Scientist: Which surface of the target does this antibody Fv cover?

Colleague: A patch of strands and neighbouring loops on an SRPBCC family protein from Hyphomicrobiales, where aromatic and aliphatic side chains lie among charged ones. All structures and outcomes here are computed predictions rather than measurements, so real binding may differ.

Scientist: The target sequence is: MVEEVDAFVEIEGAKALIDWLGFVPSFHDARLIDIELSSNRSGRLRLEAFRMTDKIDEDGYFILDRRVLVTLTLGEIRAVNLDHFTTIGIVGHMQITRTDKRYRVTWDSSYGVEGCITANSLRIDFEPSHPERAVSEVA

The starting heavy chain (HC) and light chain (LC) variable domains, each numbered sequentially rather than by an antibody scheme, are: VH: QVQLQQSGGGLVQPGGSMKIFCAASGFTIDDLNMDWVRQSPEKGLEWVAEIFSERYGYETYYAESVKGRFTITRDDSKSRMSLQMNSLRAEDTGIYYCSGYRDPLVYWGQGTTVTVSS VL: DIQLTQTPLSLPVSLGDQASISCRSSQSIQYGNGYSNLHWYLQKPGQSPKLLIYKASNRASGVPDRFSGSGSGTDFTLKISSVEAEDLGVYFCSQRKRGLTFGGGTKLEIK

Co-folded model of the target and the binder:
């Protein structure tokens, strides 16, 4: 029996992102801004994400910091299933799992595009897009 | 008091148009994701539309029942949100609330009544 | 398309009683990290809804300790340990995991 297990921490590039964020992201409230698929079975998902802390600012809001552009690069894509491919997705939760030799990226969305992509390889790259200056956590 | 203040509303004939407004008093809406929610005896509380803040790209989303007829917009410089309602139907009748949220806080306006009747 | 079903529709109580209100979702509103996107509101007569509980169990600022929320996945409960007159009104649950939807409401009223 092949069982899917959470695979985020083993993805190439994931450790650097986790170290920078301070936690394993679910990409909750991230904007899925780009889905790119090529005929050579390669693909790319790009998300604008951030960290929501449980710290309260002077106006009573949770502090949001560590804005980041995350790129998921998929190789040897095996399946693509997309729903609501009419608008940009606001991600509710993204989960990355693995079986014996394939990654599965699955996300639901509060709004817009959601779906599932399976591929033989997966790499994570990221680029901070707008560092928060006033948040003490950024030390 | 920090509050969302609503204006507009009233009686309109089927097929008519109306615009309703929501403005922040004592704070700004820049960081809030903004919604319109309506309430009627038949359907209770029903989400109508959302416009996200700049952080989320100002994306807009609509309930299927109003898609193509209603347009949500915001002007952060005036701390104001609006809902343009076209091709109004009897089932659009209700109390319309604006709401804004940024976790863990949520704000609601006082509500304004829209009545669609011949 | 997540439907929220509340029970009971009407809940008559005496002041000082415990009250318990149930909300059930048609599908799980729990994220993979374990938290549930379920909120509780109170709407008093002639007023707009007011947030009581966010993410199933967290009290909003200024909400008295007598209010508590629990549950996960599909089944959620709001409890009031000792009902006061100011607690009267209609209670709604809501979710934002998939769009925004509300329960049908539970009217808390004094016998």
């Amino acid at each position: 029996m092949v069982e899917e297990v959470d695979a985020f921490v083993e993805i190439e590039g994931a450790k650097a992102l986790i170290d920078w964020l301070g936690f394993v992201p679910s990409f909750h409230d991230a904007r899925l801004i780009d889905i790119e698929l090529s005929s050579n079975r390669s693909g790319r998902l790009r998300l604008e994400a951030f960290r929501m802390t449980d710290k309260i600012d002077e106006d009573g809001y949770f502090i949001l910091d560590r804005r980041v552009l995350v790129t998921l690069t998929l190789g040897e894509i095996r399946a693509v299933n997309l729903d609501h491919f009419t608008t940009i997705g606001i991600v509710g939760h993204m989960q990355i799992t693995r079986t014996d030799k394939r990654y599965r990226v699955t996300w639901d969305s509060s709004y817009g595009v959601e779906g599932c992509i399976t591929a033989n390889s997966l790499r994570i790259d990221f680029e901070p897009s707008h560092p928060e200056r006033a948040v003490s956590e950024v030390a | 008091q920090v509050q969302l203040q609503q204006s507009g509303g009233g009686l309109v004939q089927p097929g008519g148009s109306m615009k309703i407004f929501c403005a922040a008093s004592g704070f700004t809406i820049d960081d809030l994701n903004m919604d319109w929610v309506r309430q009627s005896p038949e359907k209770g509380l029903e989400w109508v539309a959302e416009i996200f803040s700049e952080r989320y790209g100002y994306e807009t989303y609509y309930a299927e029942s109003v898609k193509g007829r209603f347009t949500i917009t915001r002007d952060d410089s005036k701390s104001r949100m609006s809902l343009q309602m076209n091709s109004l139907r009897a089932e659009d009748t209700g109390i319309y609330y604006c709401s804004g949220y940024r976790d863990p806080l949520v704000y609601w306006g006082q509500g304004t009544t829209v009545t669609v009747s011949s | 398309d997540i439907q929220l079903t509340q029970t009971p529709l009407s809940l008559p109580v005496s002041l000082g009683d415990q009250a318990s209100i149930s909300c059930r979702s048609s599908q799980s509103i729990q994220y993979g990290n374990g938290y549930s996107n379920l909120h509780w509101y109170l709407q008093k007569p002639g007023q707009s809804p007011k947030l009581l509980i966010y993410k199933a169990s967290n009290r909003a600022s200024g909400v008295p300790d007598r209010f508590s929320g629990s549950g996960s996945g599909t089944d959620f409960t709001l409890k009031i340990s000792s009902v006061e007159a100011e607690d009267l009104g209609v209670y709604f649950c809501s979710q934002r995991k998939r769009g925004l939807t509300f329960g049908g409401g539970t009217k808390l009223e004094i016998k």

That design is our initial template, meaning the best so far. Should HC F27→M be avoided?

Colleague: Not necessarily; it's predicted to be neutral. In CDR-H1, the phenylalanine only grazes target Y61, and methionine makes no lasting contact, so there seems little to lose. The template stays.

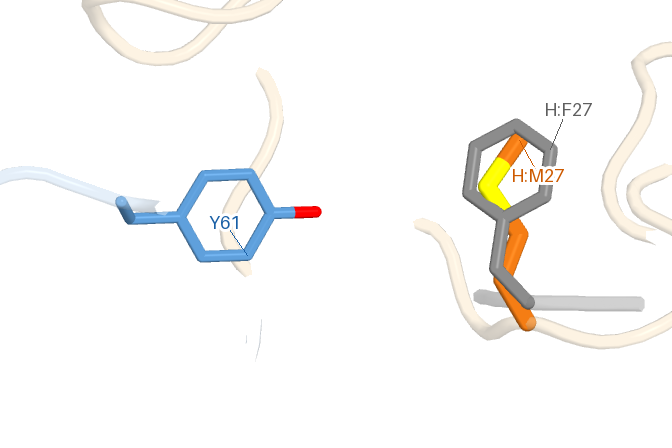
HC F27→M beside target Y61, with the old side chain gray, the new one orange and target residues blue. In every panel, a dashed line is a polar contact in that particular model; a bond that most other predictions lack is treated as absent in the text.

Scientist: How would you categorise HC R55→E?

Colleague: Strongly affinity-reducing, by prediction. This CDR-H2 arginine rests against target F50 and L64, close to the like-charged target R67. Glutamate might seem a better partner for that charge, yet the design cannot be placed reliably. The larger side chain's packing may matter more than charge matching.

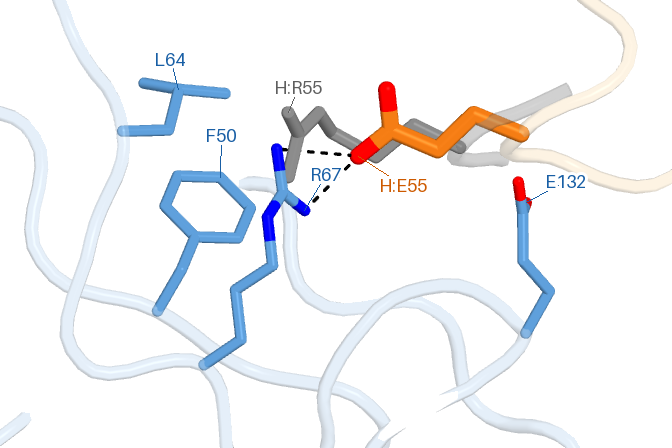
HC R55→E with target F50, L64, R67 and E132.

Scientist: Is binding impaired by HC R55→Y together with HC R102→Y?

Colleague: Yes, predicted binding is impaired. In the template, HC R102 in CDR-H3 lies against target Y61 and L64 and hydrogen-bonds to the backbone of target F62. With both arginines replaced, no dependable binding arrangement emerges, and I can't separate the two effects.

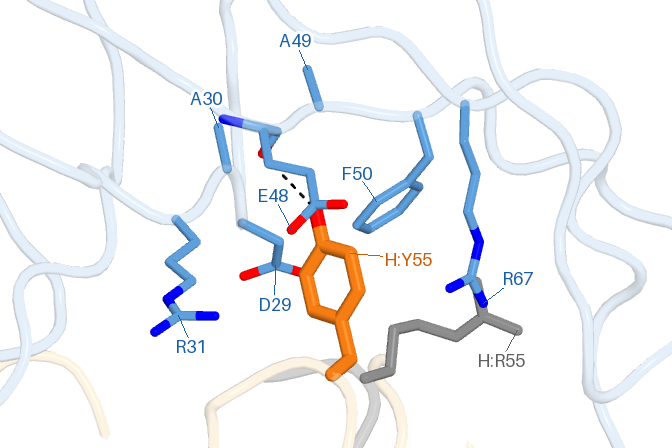
HC R55→Y with target residues including D29, R31, F50 and R67.

Scientist: What does HC R102→D with HC L105→W do to binding?

Colleague: It is expected to weaken it greatly. HC L105, also in CDR-H3, fits against target G60 and Y61. Tryptophan could crowd that loop, while aspartate cannot donate the arginine's hydrogen bond to the target backbone. Both are inferences, since the modelled complex is too uncertain to read.

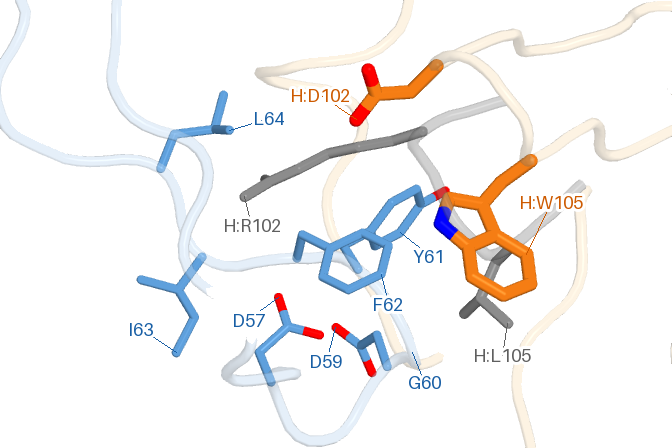
HC R102→D and HC L105→W with target D57 and the stretch from D59 to L64.

Scientist: Does binding get worse or better with HC Y107→F?

Colleague: Better, according to the prediction. This CDR-H3 tyrosine both touches and hydrogen-bonds to target Y61. Phenylalanine keeps the ring contact without the bond, and elsewhere LC R98 gains contact with target S110. The hydroxyl seems dispensable, perhaps because its bond barely repays the cost of shedding water. This design becomes the template.

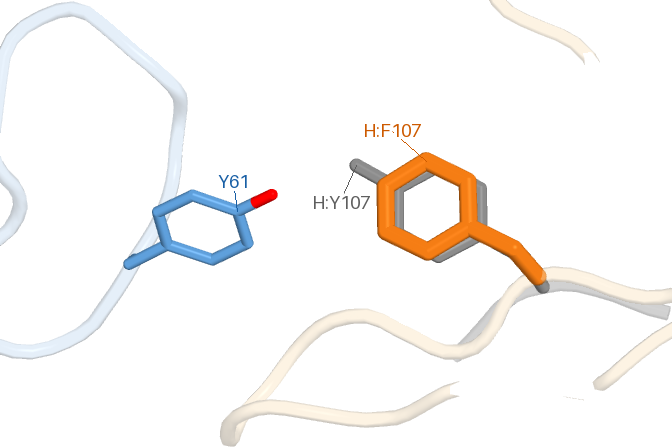
HC Y107→F beside target Y61.

Scientist: Should HC F27→H with LC K97→G be avoided?

Colleague: Yes, predicted binding drops sharply, with no trustworthy placement on the target. HC F27 is peripheral, whereas LC K97 in CDR-L3 forms a salt bridge with target D108. Glycine removes that charge and may loosen the loop, though the histidine could also contribute.

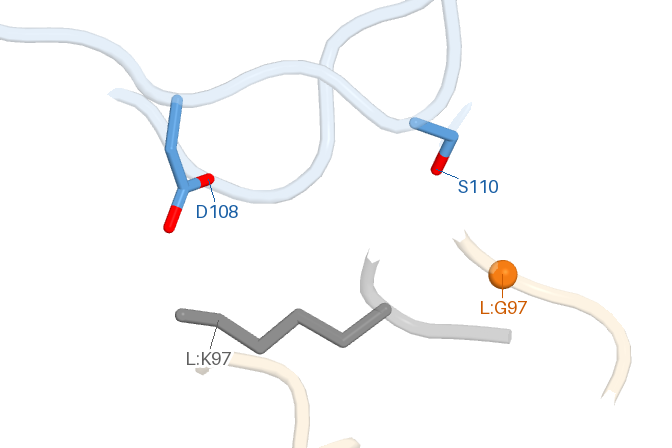
LC K97→G with target D108 and S110.

Scientist: Categorise HC Y56→F combined with LC G99→E.

Colleague: Strongly affinity-reducing in the model. HC Y56 in CDR-H2 sits against target D29 and F50 and hydrogen-bonds to that aspartate. LC G99 in CDR-L3 bonds backbone to backbone with target S110. Losing the hydroxyl or adding an acid could each hurt, but there is no reliable structure to decide between them.

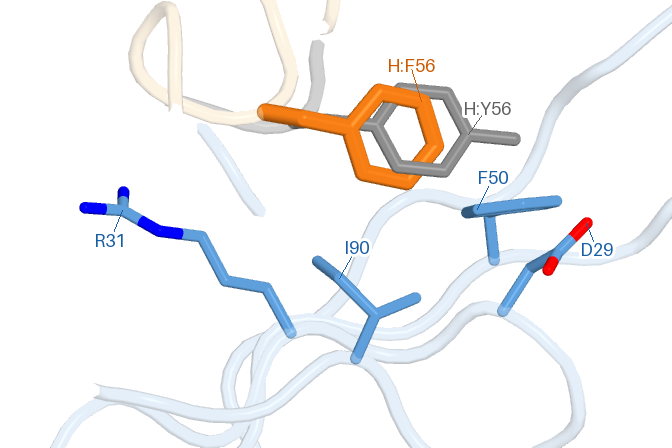
HC Y56→F with target D29, R31, F50 and I90.

Scientist: Is binding impaired by HC D103→E with LC R98→K?

Colleague: Not at all; it's predicted to be enhanced. In CDR-H3, glutamate keeps the aspartate's packing and backbone hydrogen bond with target F62, although it comes near the like-charged target D29. In CDR-L3, lysine keeps the salt bridge to target E114 and the bond to the target S109 backbone, but gives up the arginine's contacts with target H84, S110, Y111 and G112. These contacts don't explain the gain. Both mutations enter the template.

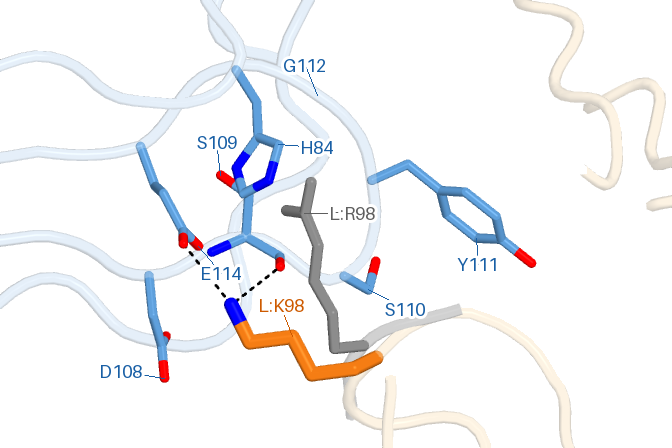
LC R98→K with target residues including H84, S109 and E114.

Scientist: What does HC S53→I do to binding?

Colleague: It weakens predicted binding severely. The serine has no persistent target contact, yet with isoleucine the Fv finds no convincing position. A bulky, branched side chain may distort CDR-H2, whose neighbouring residues do touch the target.

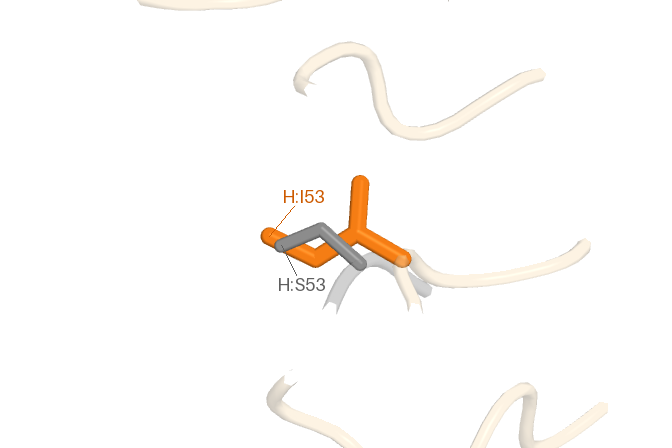
HC S53→I, with no target residue close enough to be drawn.

Scientist: Is binding worse or better with HC R55→F?

Colleague: Most likely neither, the model suggests. Arginine contacts target F50 and L64, while phenylalanine contacts target E48, F50 and R67 and bonds through its backbone to target R31. The Fv shifts, and HC D31 gains a salt bridge with target R133. Meanwhile HC L32 leaves target Y61, and HC W47 and E50 lose their packing against target Y111. Gains and losses apparently cancel, so the template stays.

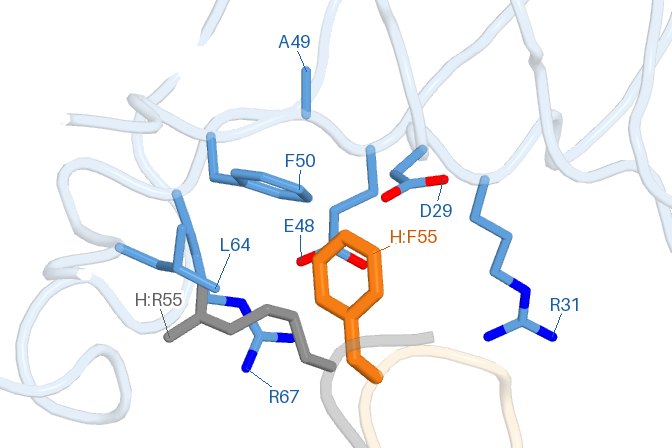
HC R55→F with target residues including R31, E48, F50, L64 and R67.

Scientist: Should HC R102→F be avoided?

Colleague: Yes, computed binding falls steeply. In this template the arginine makes a salt bridge with target D57, besides its packing and its bond to the target F62 backbone. Phenylalanine can make neither polar interaction and instead meets target D29, F50 and M52 in a shifted complex. That suggests the arginine helps hold CDR-H3 against its target loop.

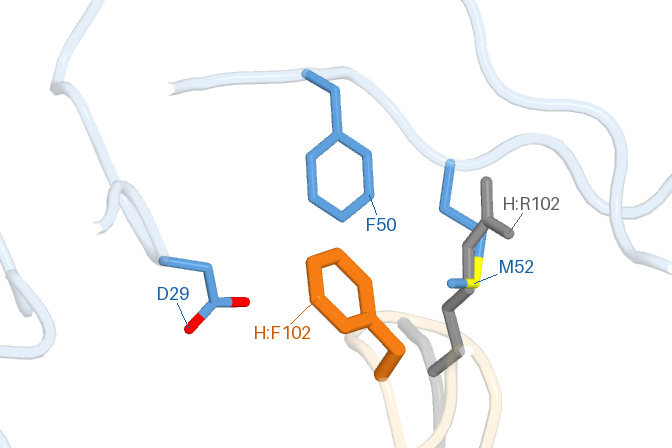
HC R102→F with target D29, F50 and M52, the old binder laid onto the new pose.

Scientist: Where would you place HC R55→F combined with the reversion HC F107→Y?

Colleague: Affinity-neutral, as modelled. HC F55 touches target E48, F50, R67 and V135, and HC Y107 regains its hydrogen bond to target Y61. The Fv again shifts and loses some packing around target Y61 and Y111. Restoring the hydroxyl has no evident cost here, so the preference at HC 107 may depend on context. Neither mutation is kept.

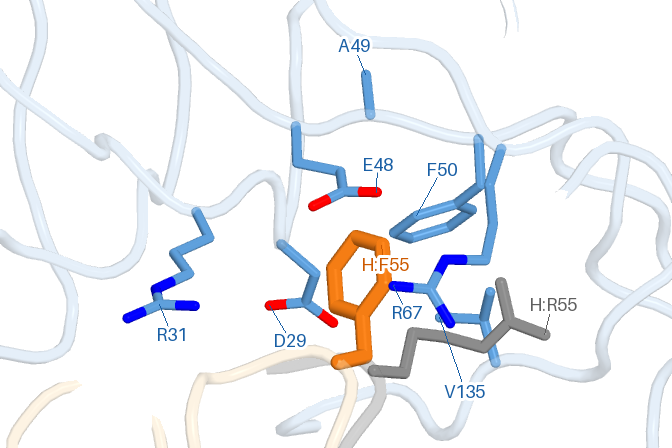
HC R55→F with target residues including E48, F50, R67 and V135.

Scientist: Is binding impaired by HC D30→E with HC S53→I?

Colleague: Yes, heavily, in the prediction. Neither HC D30 in CDR-H1 nor HC S53 holds a steady target contact, and the new complex is too uncertain to interpret. The isoleucine alone has a similar effect, so it could account for this.

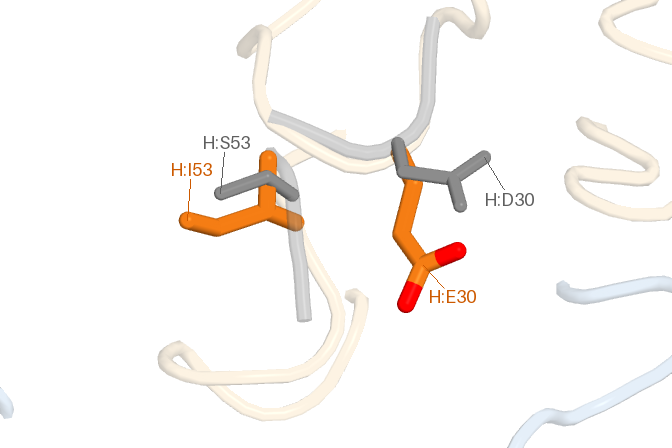
HC D30→E and HC S53→I laid onto the earlier design's pose, with no target residue close enough to be drawn.

Scientist: What do HC E50→M and HC Y58→F together do to binding?

Colleague: They are predicted to weaken it greatly. Both sit in CDR-H2. Methionine still touches target Y111 but loses the glutamate's hydrogen bond to it, while neither ring at HC 58 has a stable contact. The salt bridge from HC E54 to target R67 and the bond from HC Y56 to target D29 also disappear. Losing the glutamate is the likelier cause, though it isn't tested alone.

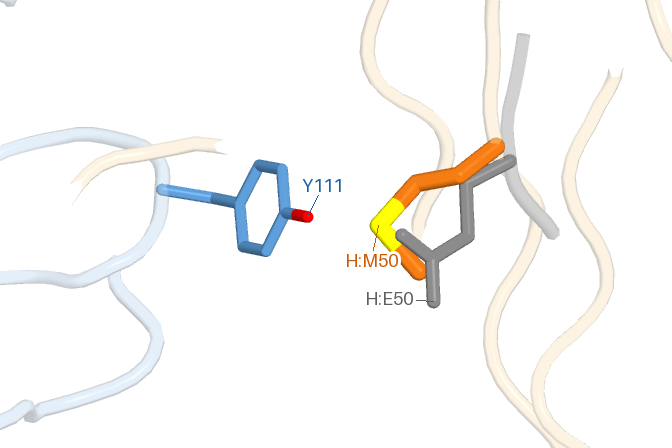
HC E50→M beside target Y111.

Scientist: Can you tell me whether binding gets worse or better with HC F52→L plus HC S53→I?

Colleague: Much worse is the expectation. HC F52 in CDR-H2 nestles against target I90 and Y111, and the new design has no credible fit. Leucine may fill that space less well, but with the isoleucine present we learn little about it.

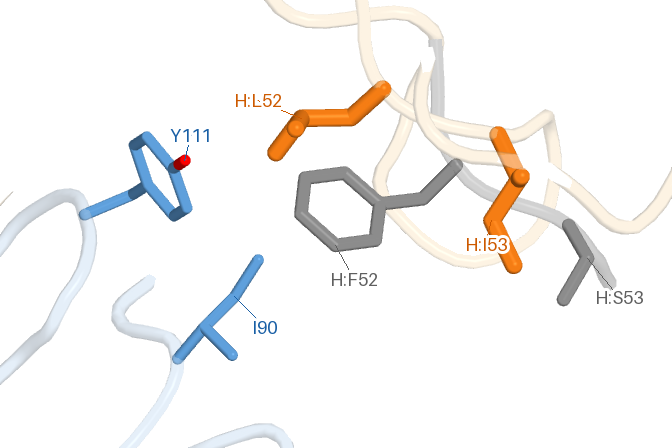
HC F52→L and HC S53→I with target I90 and Y111.

Scientist: Should HC D30→E with HC R55→F be avoided?

Colleague: Not necessarily; predicted binding holds steady. Unlike the aspartate, HC E30 reaches target Y61 and forms a salt bridge with target R133. HC F55 lies against target R31, E48, A49, F50 and R67. As in the other designs with this phenylalanine, the Fv shifts and loses packing from HC L32, W47 and E50, which may offset the gains. The template is unchanged.

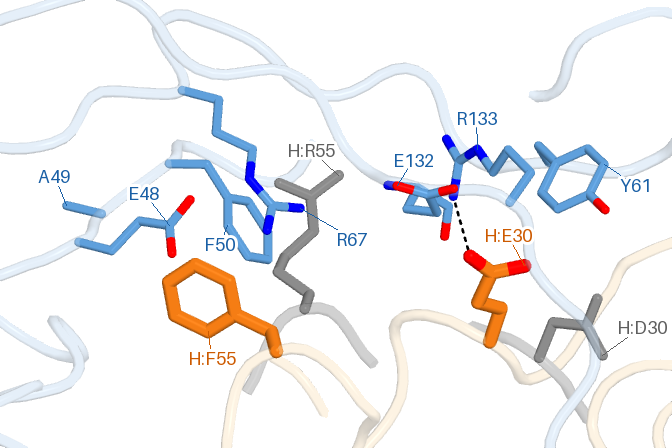
HC R55→F and HC D30→E with target residues including F50, Y61, R67 and R133.

Scientist: Categorise HC E59→M with LC G99→Y.

Colleague: Affinity-enhancing, by prediction. In CDR-H2, methionine gives up the glutamate's salt bridge with target R31 but stays against the nonpolar target I88. LC Y99 preserves the backbone bond to target S110 and adds packing against target Y111. In the framework, HC T60 and R74 gain contacts with target A139 and V138, respectively. Extra packing plausibly outweighs the lost charge pair, though neither mutation can take sole credit. Both join the template.

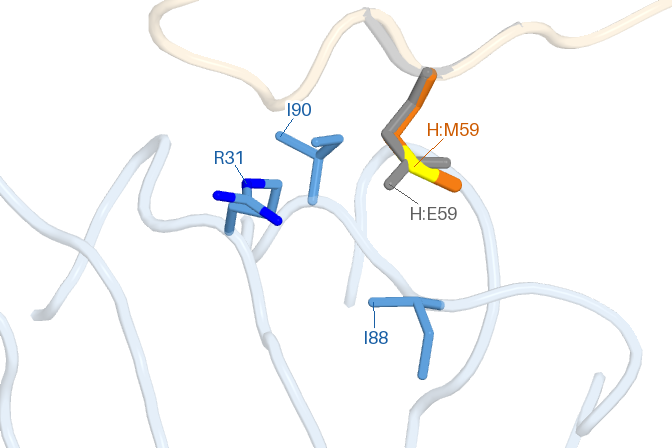
HC E59→M with target R31, I88 and I90.

Scientist: Which design is best overall?

Colleague: That one, carrying HC E59→M, HC D103→E, HC Y107→F, LC R98→K and LC G99→Y. It is predicted to bind far better than the start, with moderate confidence in the modelled interface.

Its sequence is: VH: QVQLQQSGGGLVQPGGSMKIFCAASGFTIDDLNMDWVRQSPEKGLEWVAEIFSERYGYMTYYAESVKGRFTITRDDSKSRMSLQMNSLRAEDTGIYYCSGYREPLVFWGQGTTVTVSS VL: DIQLTQTPLSLPVSLGDQASISCRSSQSIQYGNGYSNLHWYLQKPGQSPKLLIYKASNRASGVPDRFSGSGSGTDFTLKISSVEAEDLGVYFCSQRKKYLTFGGGTKLEIK

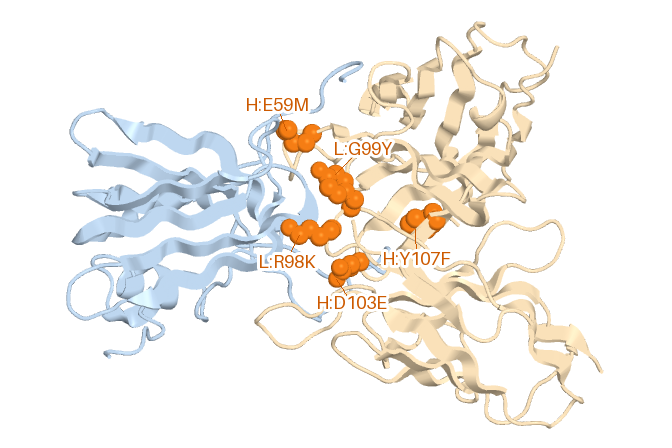
The whole final complex, with the target pale blue, the binder pale orange and the side chains that differ from the start as orange spheres.

Scientist: So what does this target want from a binder?

Colleague: The predictions favor a grip on two tyrosine-bearing loops. Around target Y61 and F62, they favor nonpolar packing from HC L32, P104, L105 and F107, a backbone bond from HC E103, and arginine at HC 102, which both packs and donates a hydrogen bond. Around target Y111, they favor the rings of HC W47, F52 and Y61 and LC Y99, with HC E50 as a hydrogen-bond partner. Alongside, CDR-L3 bonds through its backbone to target S110 and offers a positive charge at LC 98 to target E114.

Between those loops, target F50 suits a large side chain at HC 55, either arginine or phenylalanine, with HC Y56 bonding to target D29. The paired mutations are supported only as pairs: HC E103 with LC K98, and HC M59 with LC Y99.

The predictions argue most directly against glutamate at HC 55, phenylalanine at HC 102 and isoleucine in place of the small HC S53, even though that serine has no steady target contact. Less directly, from combined mutations, they warn against removing the polar groups of HC E50, HC Y56 or LC K97, or placing an acid at LC 99.